# Designing a nanobody against a bacterial DUF2442 protein

The starting design was a nanobody that sat on its target, a bacterial DUF2442 domain-containing protein, using its CDR2 and CDR3 loops.

Target sequence: MNFSTIEIETPDIVQVAINEEDLTVELSDGRTITVPIAWFPRLVHATERERANWRLIAGGKGIHWPDLDEDISVQALILGKPSQESPESLKKWLDSHKKKT

Starting nanobody: QVQLVESGGGLVQAGGSLTLSCVASGRTFRLIPMGWFRQAPGKEREFVAAISRRGSGTNYADSVKGRFTISRDDAKNTVYLQMNSLKPEETAVYYCAADVFFYISSSESDYLYWGQGTQVTVSS

Co-folded model of the target and the binder:
């Protein structure tokens, strides 16, 4: 079934904090969500500078890390969905990322 | 707002290859993840492959790993599924799908836009 005319109402991300262990977001509806960065292996393999270089996208519906080409949506965080990138895809990205940096 | 049109299906001998294409129209194609699903007669639609919005991340169903490759060409607004070493059980209608939530997914419920499908028939 196509739901293209149905809008999903989710809060916006209004603040992001990240360190070597956790990603924490504050939402416009007052919730705070903290997840392990291990849910998103590209963040685990990133440097502190790369992890800190994030920006909000889609009006706060997502977070983008330009150095990692990683996106995390507010929907994924609310639903508790870790990265679904395969181990093979991650390894290919890691090999390419080391050459670029 | 996004329209997806699949092509490239047809009849192929077991062990053969096909490339499916999905041409997208709309202003959001290069900013959303894309996926391929398939539905064999009498079965539920199942995940085949997914690709991230900028193309650097992928995931594949275990049954197709190493034989199928998903890719995207944003200049042509097109996502591809290269299928090699095809098996008769891979006979199905193949659907292109687009996800508006910025993460790749193997769950069909995460995809809001769907094409009409293209038939692939693998004969033994």
């Amino acid at each position: 079934m196509n739901f293209s005319t149905i809008e999903i109402e989710t809060p916006d991300i209004v603040q992001v904090a990240i360190n070597e262990e956790d990603l924490t977001v504050e939402l416009s509806d007052g919730r705070t969500i903290t997840v392990p960065i291990a849910w998103f292996p590209r963040l685990v393999h990133a440097t502190e500078r790369e992890r800190a270089n994030w920006r909000l996208i889609a009006g706060g519906k997502g977070i983008h890390w330009p150095d990692l080409d990683e996106d995390i949506s507010v929907q994924a965080l609310i639903l508790g969905k870790p990265s679904q990138e395969s181990p093979e895809s991650l390894k290919k990205w890691l090999d390419s990322h080391k050459k670029k940096t | 707002q996004v329209q997806l049109v699949e092509s490239g299906g047809g009849l192929v001998q077991a062990g053969g290859s096909l490339t499916l294409s999905c041409v997208a129209s709309g202003r959001t194609f290069r900013l959303i993840p894309m996926g391929w699903f398939r539905q064999a007669p009498g079965k539920e639609r199942e995940f085949v492959a997914a690709i991230s919005r900028r193309g650097s991340g992928t995931n594949y169903a275990d049954s197709v790993k190493g034989r199928f490759t998903i890719s995207r060409d944003d200049a042509k607004n097109t996502v591809y599924l290269q299928m090699n070493s095809l098996k008769p059980e891979e006979t199905a209608v193949y659907y292109c799908a687009a996800d508006v939530f910025f993460y790749i997914s193997s769950s069909e419920s995460d995809y809001l836009y769907w094409g009409q499908g293209t038939q692939v028939t693998v004969s033994s």

Residues are numbered sequentially along each chain, not by an antibody scheme. All structures and binding outcomes here were computed, not measured.

In CDR2, Arg53 and Arg54 formed salt bridges with the target's Asp71 and Asp69, while Ser56, Thr58 and Asn59 supplied hydrogen bonds. In CDR3, Phe101 through Ile104 packed against the target, Ser106 hydrogen-bonded to its Gln84, and Asp110 paired with its Lys81.

## Round 1: lysine in place of Arg54

Lysine in place of Arg54 was predicted to weaken binding. The arginine had rested against the target's Asp69 in a salt bridge, and the variant had no reliable pose. Lysine keeps the charge, so arginine's reach or its flat, hydrogen-bonding tip may have mattered too. The starting design remained the running best.

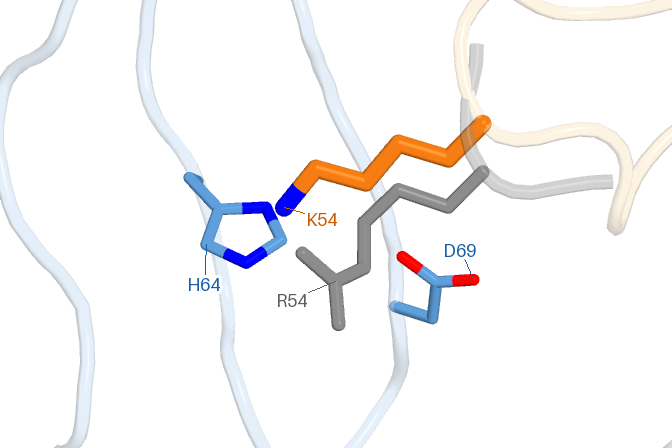
Lysine in place of Arg54 near the target's His64 and Asp69, with the old side chain gray, the new one orange and target residues blue. Throughout, dashed lines are the polar contacts of just the one model drawn; the description keeps to bonds found in a majority of the models.

## Round 2: alanine in place of Thr58, valine in place of Ile104

With alanine in place of Thr58 and valine in place of Ile104, predicted binding was greatly reduced. Thr58 had made backbone hydrogen bonds with the target's Ser86 and Ser89, and Ile104 had lain against its Gln84 and Glu85. The variant could not be placed with confidence. Both side chains shrank, but their effects could not be separated, and neither swap was kept.

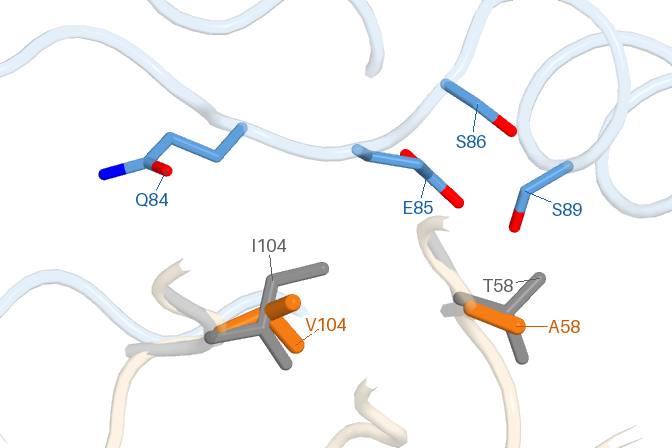
Alanine in place of Thr58 and valine in place of Ile104, overlaid on the earlier pose beside the target's Gln84, Glu85, Ser86 and Ser89.

## Round 3: glycine in place of Ser56

Glycine in place of Ser56 made the nanobody far less likely to bind, by the model. The serine had hydrogen-bonded to both Arg42 and Asp69 of the target, a role suited to a hydroxyl that can donate and accept. Removing it and loosening the backbone may explain why no convincing pose emerged. Serine stayed.

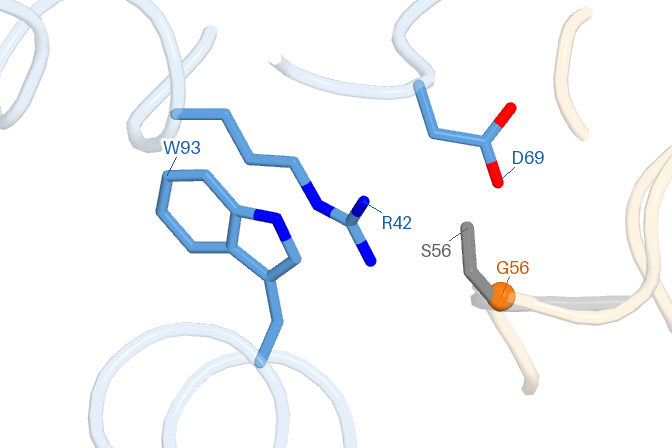
Glycine in place of Ser56, with the target's Arg42, Asp69 and Trp93.

## Round 4: threonine in place of Tyr103, methionine in place of Ser109

Threonine in place of Tyr103, together with methionine in place of Ser109, was predicted to strengthen binding. The tyrosine had packed on the target's Ala76 and Lys81. In a shifted pose, threonine touched Lys81 and Pro82 and formed a backbone hydrogen bond with Gln84. The binder's Phe101 settled against the target's Ala76, Leu79 and Lys81, while Ile104 lost touch with Gln84.

The smaller residue plausibly made room for that phenyl ring. Position 109 had no lasting contact before or after, though its contribution was not tested separately. Both swaps entered the running best.

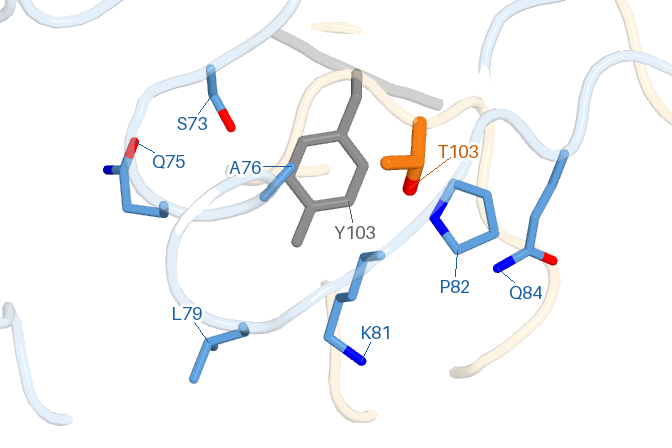
Threonine in place of Tyr103, with target residues including Ala76, Leu79, Lys81, Pro82 and Gln84.

## Round 5: threonine in place of Asn59, arginine in place of Thr103

The variant with threonine in place of Asn59 and arginine in place of Thr103 was predicted to bind much worse. Asn59 had hydrogen-bonded to the backbone of the target's Gln84, and Thr103 had sat against its Lys81 and Pro82. No dependable pose remained. Threonine may have been too short, or arginine repelled by Lys81. Both swaps were dropped.

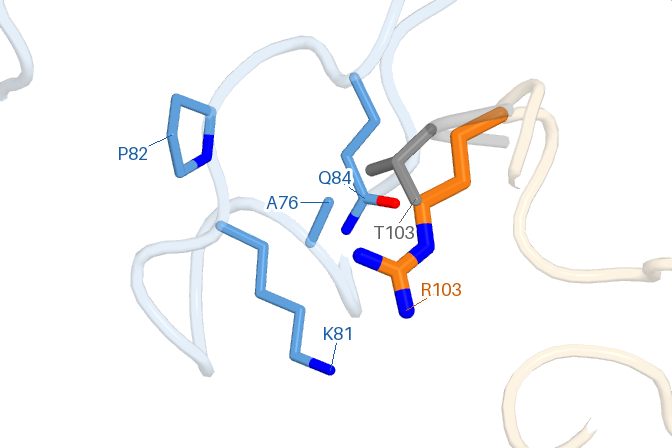
Arginine in place of Thr103, with the target's Ala76, Lys81, Pro82 and Gln84.

## Round 6: alanine in place of Asn59

Alanine in place of Asn59 reduced predicted binding. Lacking the amide that had bonded to the target's Gln84 backbone, alanine only grazed Gln84 and Ser86. The binder's Phe101 also left the target's Ala76, Leu79 and Lys81, although Phe102 and Ile104 picked up some packing. The amide probably helped hold the pose, and asparagine was retained.

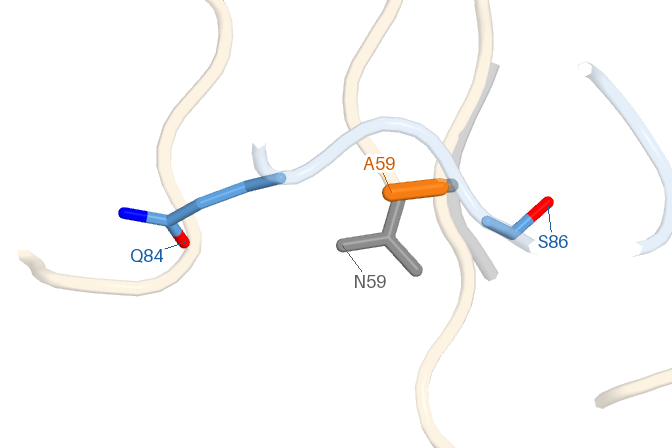
Alanine in place of Asn59, with the target's Gln84 and Ser86.

## Round 7: histidine in place of Arg53

Histidine in place of Arg53 was predicted to weaken binding sharply. On the target's strands, arginine had packed against Ile57, hydrogen-bonded to His64 and formed a salt bridge with Asp71. Histidine is shorter and mostly neutral, so it probably could not do the same work. Its pose was uncertain, and the running best stood.

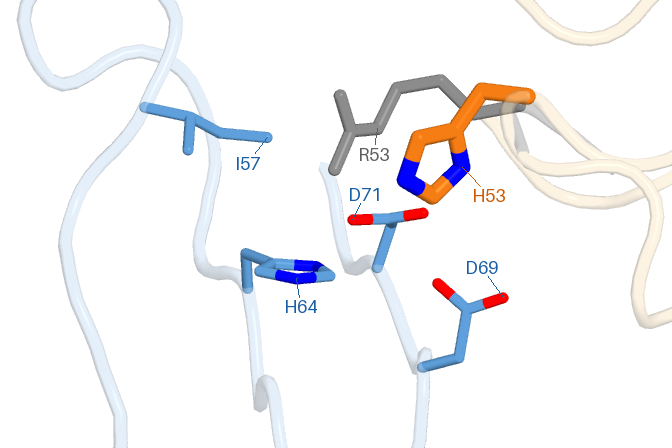
Histidine in place of Arg53, overlaid on the earlier pose with the target's Ile57, His64, Asp69 and Asp71.

## Round 8: glycine in place of Phe102

With glycine in place of Phe102, the design was predicted to bind worse. The ring had covered the target's Asp71 and Ser73, whereas glycine scarcely reached Asp71. The pose moved: CDR2 gained hydrogen bonds to the target's Asp69, but Arg53 lost its bond to His64 and Phe101 came away from Ala76 and Leu79. The new bonds apparently did not repay those losses, and phenylalanine stayed.

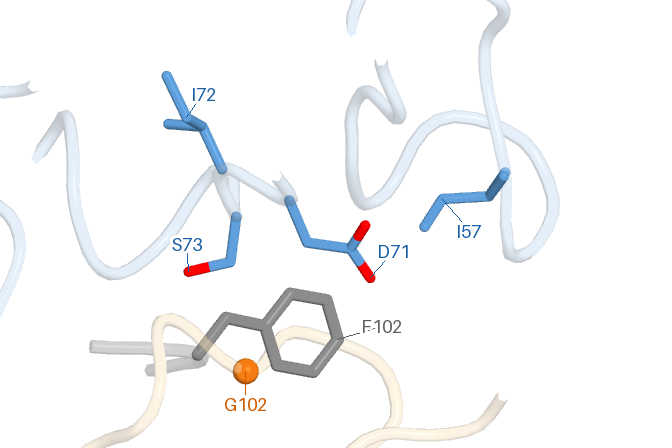
Glycine in place of Phe102, with the target's Ile57, Asp71, Ile72 and Ser73.

## Round 9: tyrosine in place of Gly57

Tyrosine in place of Gly57 left the design much less likely to bind, by the model. Glycine had only brushed the target's Arg42, Glu85 and Ser89, and the variant found no trustworthy pose. A large ring may not have fitted there, or the loop may have needed glycine's backbone freedom. The swap was discarded.

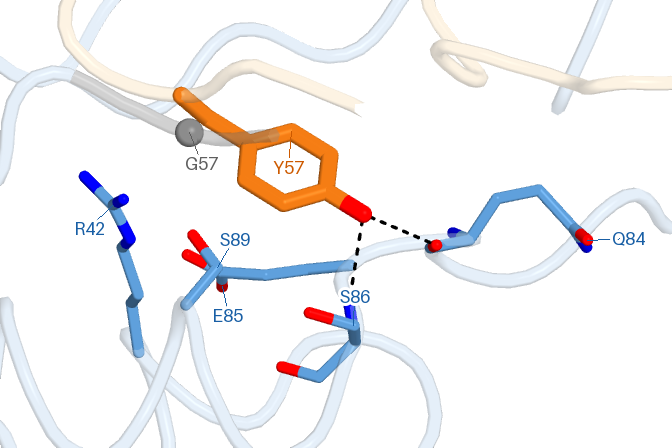
Tyrosine in place of Gly57, with the target's Arg42, Gln84, Glu85, Ser86 and Ser89.

## Round 10: phenylalanine in place of Leu112

Predicted binding was reduced by phenylalanine in place of Leu112. Leucine had packed on Glu7, near the target's N terminus, but the ring made only glancing contact with the target's Phe3 and Ser4. The binder's neighbouring Tyr113 also lost its hydrogen bond to Glu7. The added bulk seemed to disturb this edge of the interface, so leucine remained.

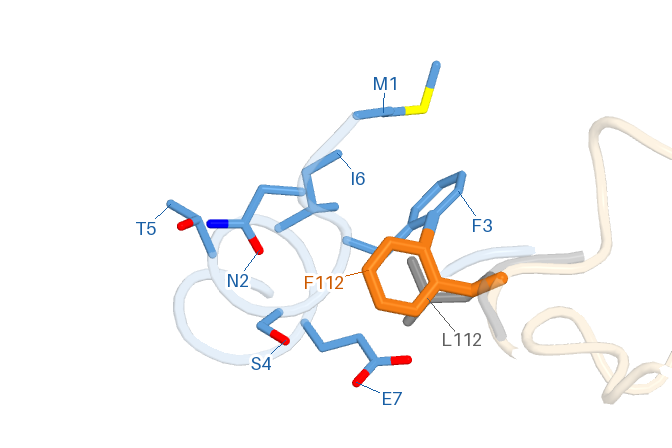
Phenylalanine in place of Leu112, with the target's Met1 through Glu7.

## Round 11: tyrosine in place of Ser106

Tyrosine in place of Ser106 improved predicted binding. Serine had hydrogen-bonded to the target's Gln84, and tyrosine packed against that residue instead. Meanwhile the binder's Asn59 gained packing on the target's Glu85 and hydrogen bonds to Ser86, while Thr58 lost its backbone-to-backbone bond with Ser86. A broader surface against this loop, with Asn59 better seated, may explain the gain. This became the running best.

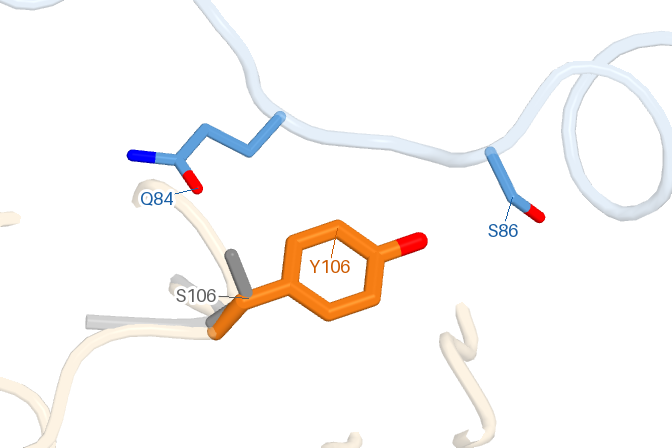
Tyrosine in place of Ser106, with the target's Gln84 and Ser86.

## Round 12: leucine in place of Phe101, tyrosine in place of Asp110

Leucine in place of Phe101, combined with tyrosine in place of Asp110, was predicted to weaken binding greatly. Leucine preserved the backbone bond to the target's Ser73 and most of the packing, but no longer reached Leu79. Tyrosine still touched the target's Lys81, with a hydrogen bond replacing the salt bridge. Either loss could have mattered, and neither swap was carried forward.

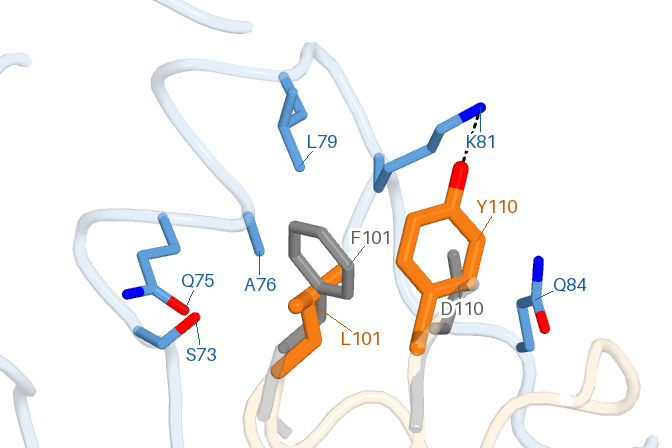
Leucine in place of Phe101 and tyrosine in place of Asp110, with target residues including Ser73, Ala76, Leu79 and Lys81.

## Round 13: leucine in place of Ile104

With leucine in place of Ile104, the nanobody was predicted to bind better. Both isomers packed on the target's Glu85, so the contacts did not explain the difference. Moving the branch farther from the backbone may have eased the fit. Leucine joined the running best.

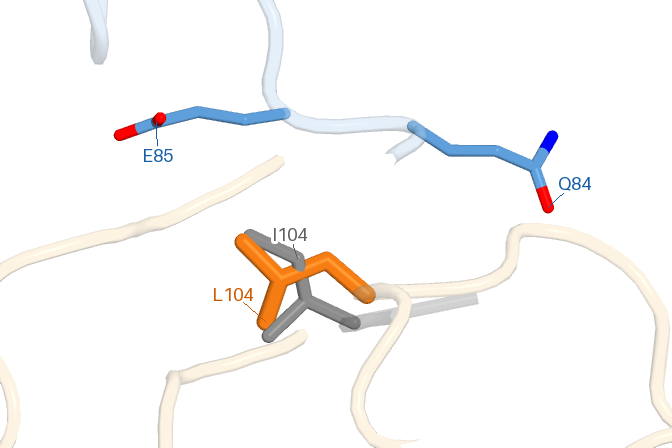
Leucine in place of Ile104, with the target's Gln84 and Glu85.

## Round 14: alanine in place of Thr58, histidine in place of Phe101, proline in place of Thr103

Alanine in place of Thr58, histidine in place of Phe101 and proline in place of Thr103 together improved predicted binding. Alanine kept the backbone bond to the target's Ser89 but not to Ser86. Histidine held the backbone bond to the target's Ser73 and added a hydrogen bond to Gln75, while giving up Ala76, Leu79 and Lys81. Proline packed on the target's Asp71, leaving threonine's partners Lys81 and Gln84.

The pose shifted, and the binder's Phe102 moved from the target's Asp71 and Ser73 onto the patch Phe101 had vacated. Ser52 and the Arg54 backbone gained hydrogen bonds to the target's Asp69, and Arg53 traded its bond to His64 for packing. Proline may have stiffened CDR3 in this arrangement, but no swap could be credited alone. All three were kept, including the alanine rejected alongside valine in round 2.

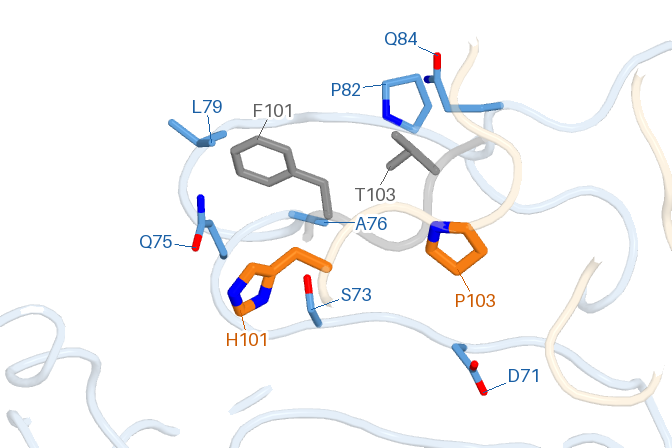
Histidine in place of Phe101 and proline in place of Thr103, with target residues including Asp71, Ser73, Gln75, Ala76 and Leu79.

## Round 15: serine in place of Phe102, lysine in place of Pro103

Serine in place of Phe102 with lysine in place of Pro103 greatly reduced predicted binding. The phenyl ring had covered the target's Gln75, Ala76, Leu79 and Lys81, and proline had rested on its Asp71. The variant lacked a credible pose. Losing the nonpolar cover, loosening the loop or adding charge could each have contributed, and the running best was unchanged.

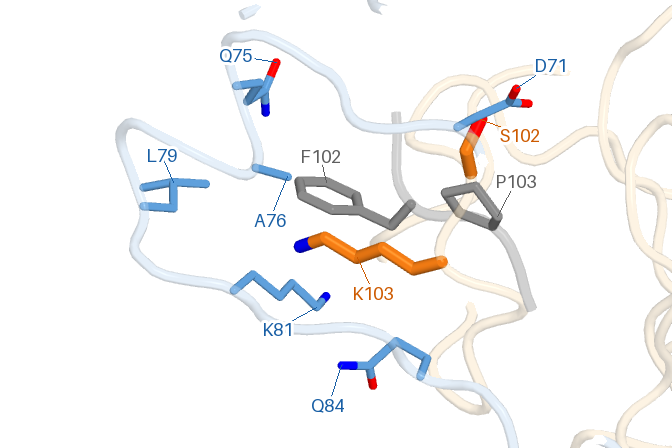
Serine in place of Phe102 and lysine in place of Pro103, overlaid on the earlier pose with the target's Asp71, Gln75, Ala76, Leu79, Lys81 and Gln84.

## Round 16: lysine in place of Asp110

Lysine in place of Asp110 was predicted to make binding far weaker. Aspartate had formed a salt bridge with the target's Lys81, and the variant could not be reliably positioned. Repulsion may have played a part, but neutral tyrosine here also belonged to a poorer variant, suggesting that the salt bridge itself was valuable. Aspartate stayed.

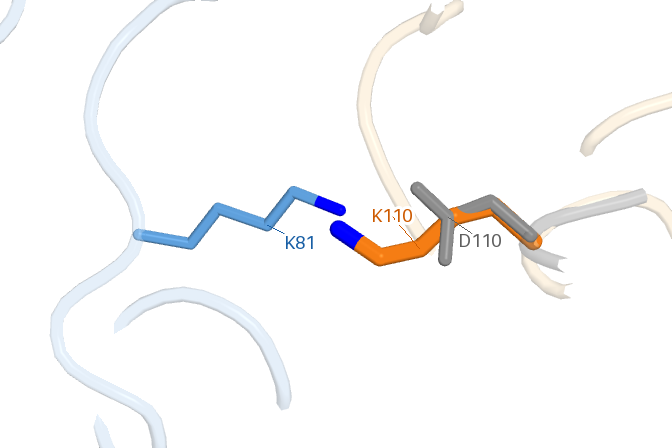
Lysine in place of Asp110, overlaid on the earlier pose beside the target's Lys81.

## What this target wants from a binder

The best design overall came from round 14. It had a confidently modelled interface and was predicted to bind far better than the start.

Final nanobody: QVQLVESGGGLVQAGGSLTLSCVASGRTFRLIPMGWFRQAPGKEREFVAAISRRGSGANYADSVKGRFTISRDDAKNTVYLQMNSLKPEETAVYYCAADVHFPLSYSEMDYLYWGQGTQVTVSS

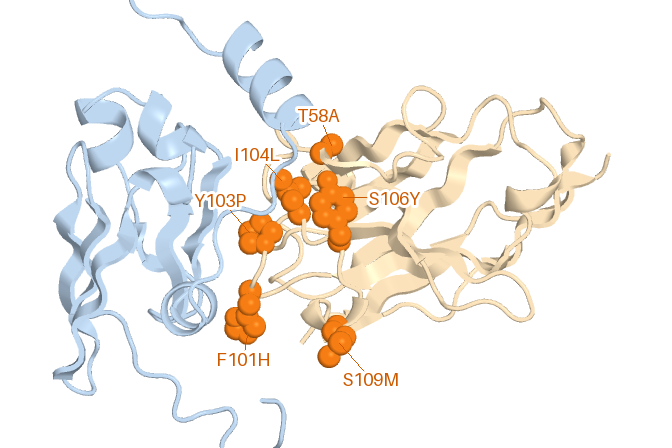
The whole final complex, with the target pale blue, the binder pale orange and side chains that differ from the start as orange spheres.

In CDR2, the predictions favored arginines at 53 and 54 facing the target's Asp71, Asp69 and His64, a serine hydroxyl at 56 bridging its Arg42 and Asp69, and glycine at 57. Position 58 worked through its backbone and could be alanine, while 59 favored an amide that reached the target's Gln84 to Ser86 loop. Framework Lys65 also paired with the target's Glu88, though this was never tested.

In CDR3, they favored a phenyl ring on the target's Ala76 and Leu79, ultimately supplied by Phe102, with His101 bonding to Ser73 and Gln75 and a compact, uncharged residue at 103. Leucine at 104, tyrosine at 106 and an acid at 110 opposite the target's Lys81 were also preferred.

The predictions argued against replacing either arginine, stripping the side chains at 56, 59 or 102, placing aromatic rings at 57 or 112, and reversing the charge at 110. Long basic residues at 103 also looked unfavorable, although they were only tried alongside other swaps.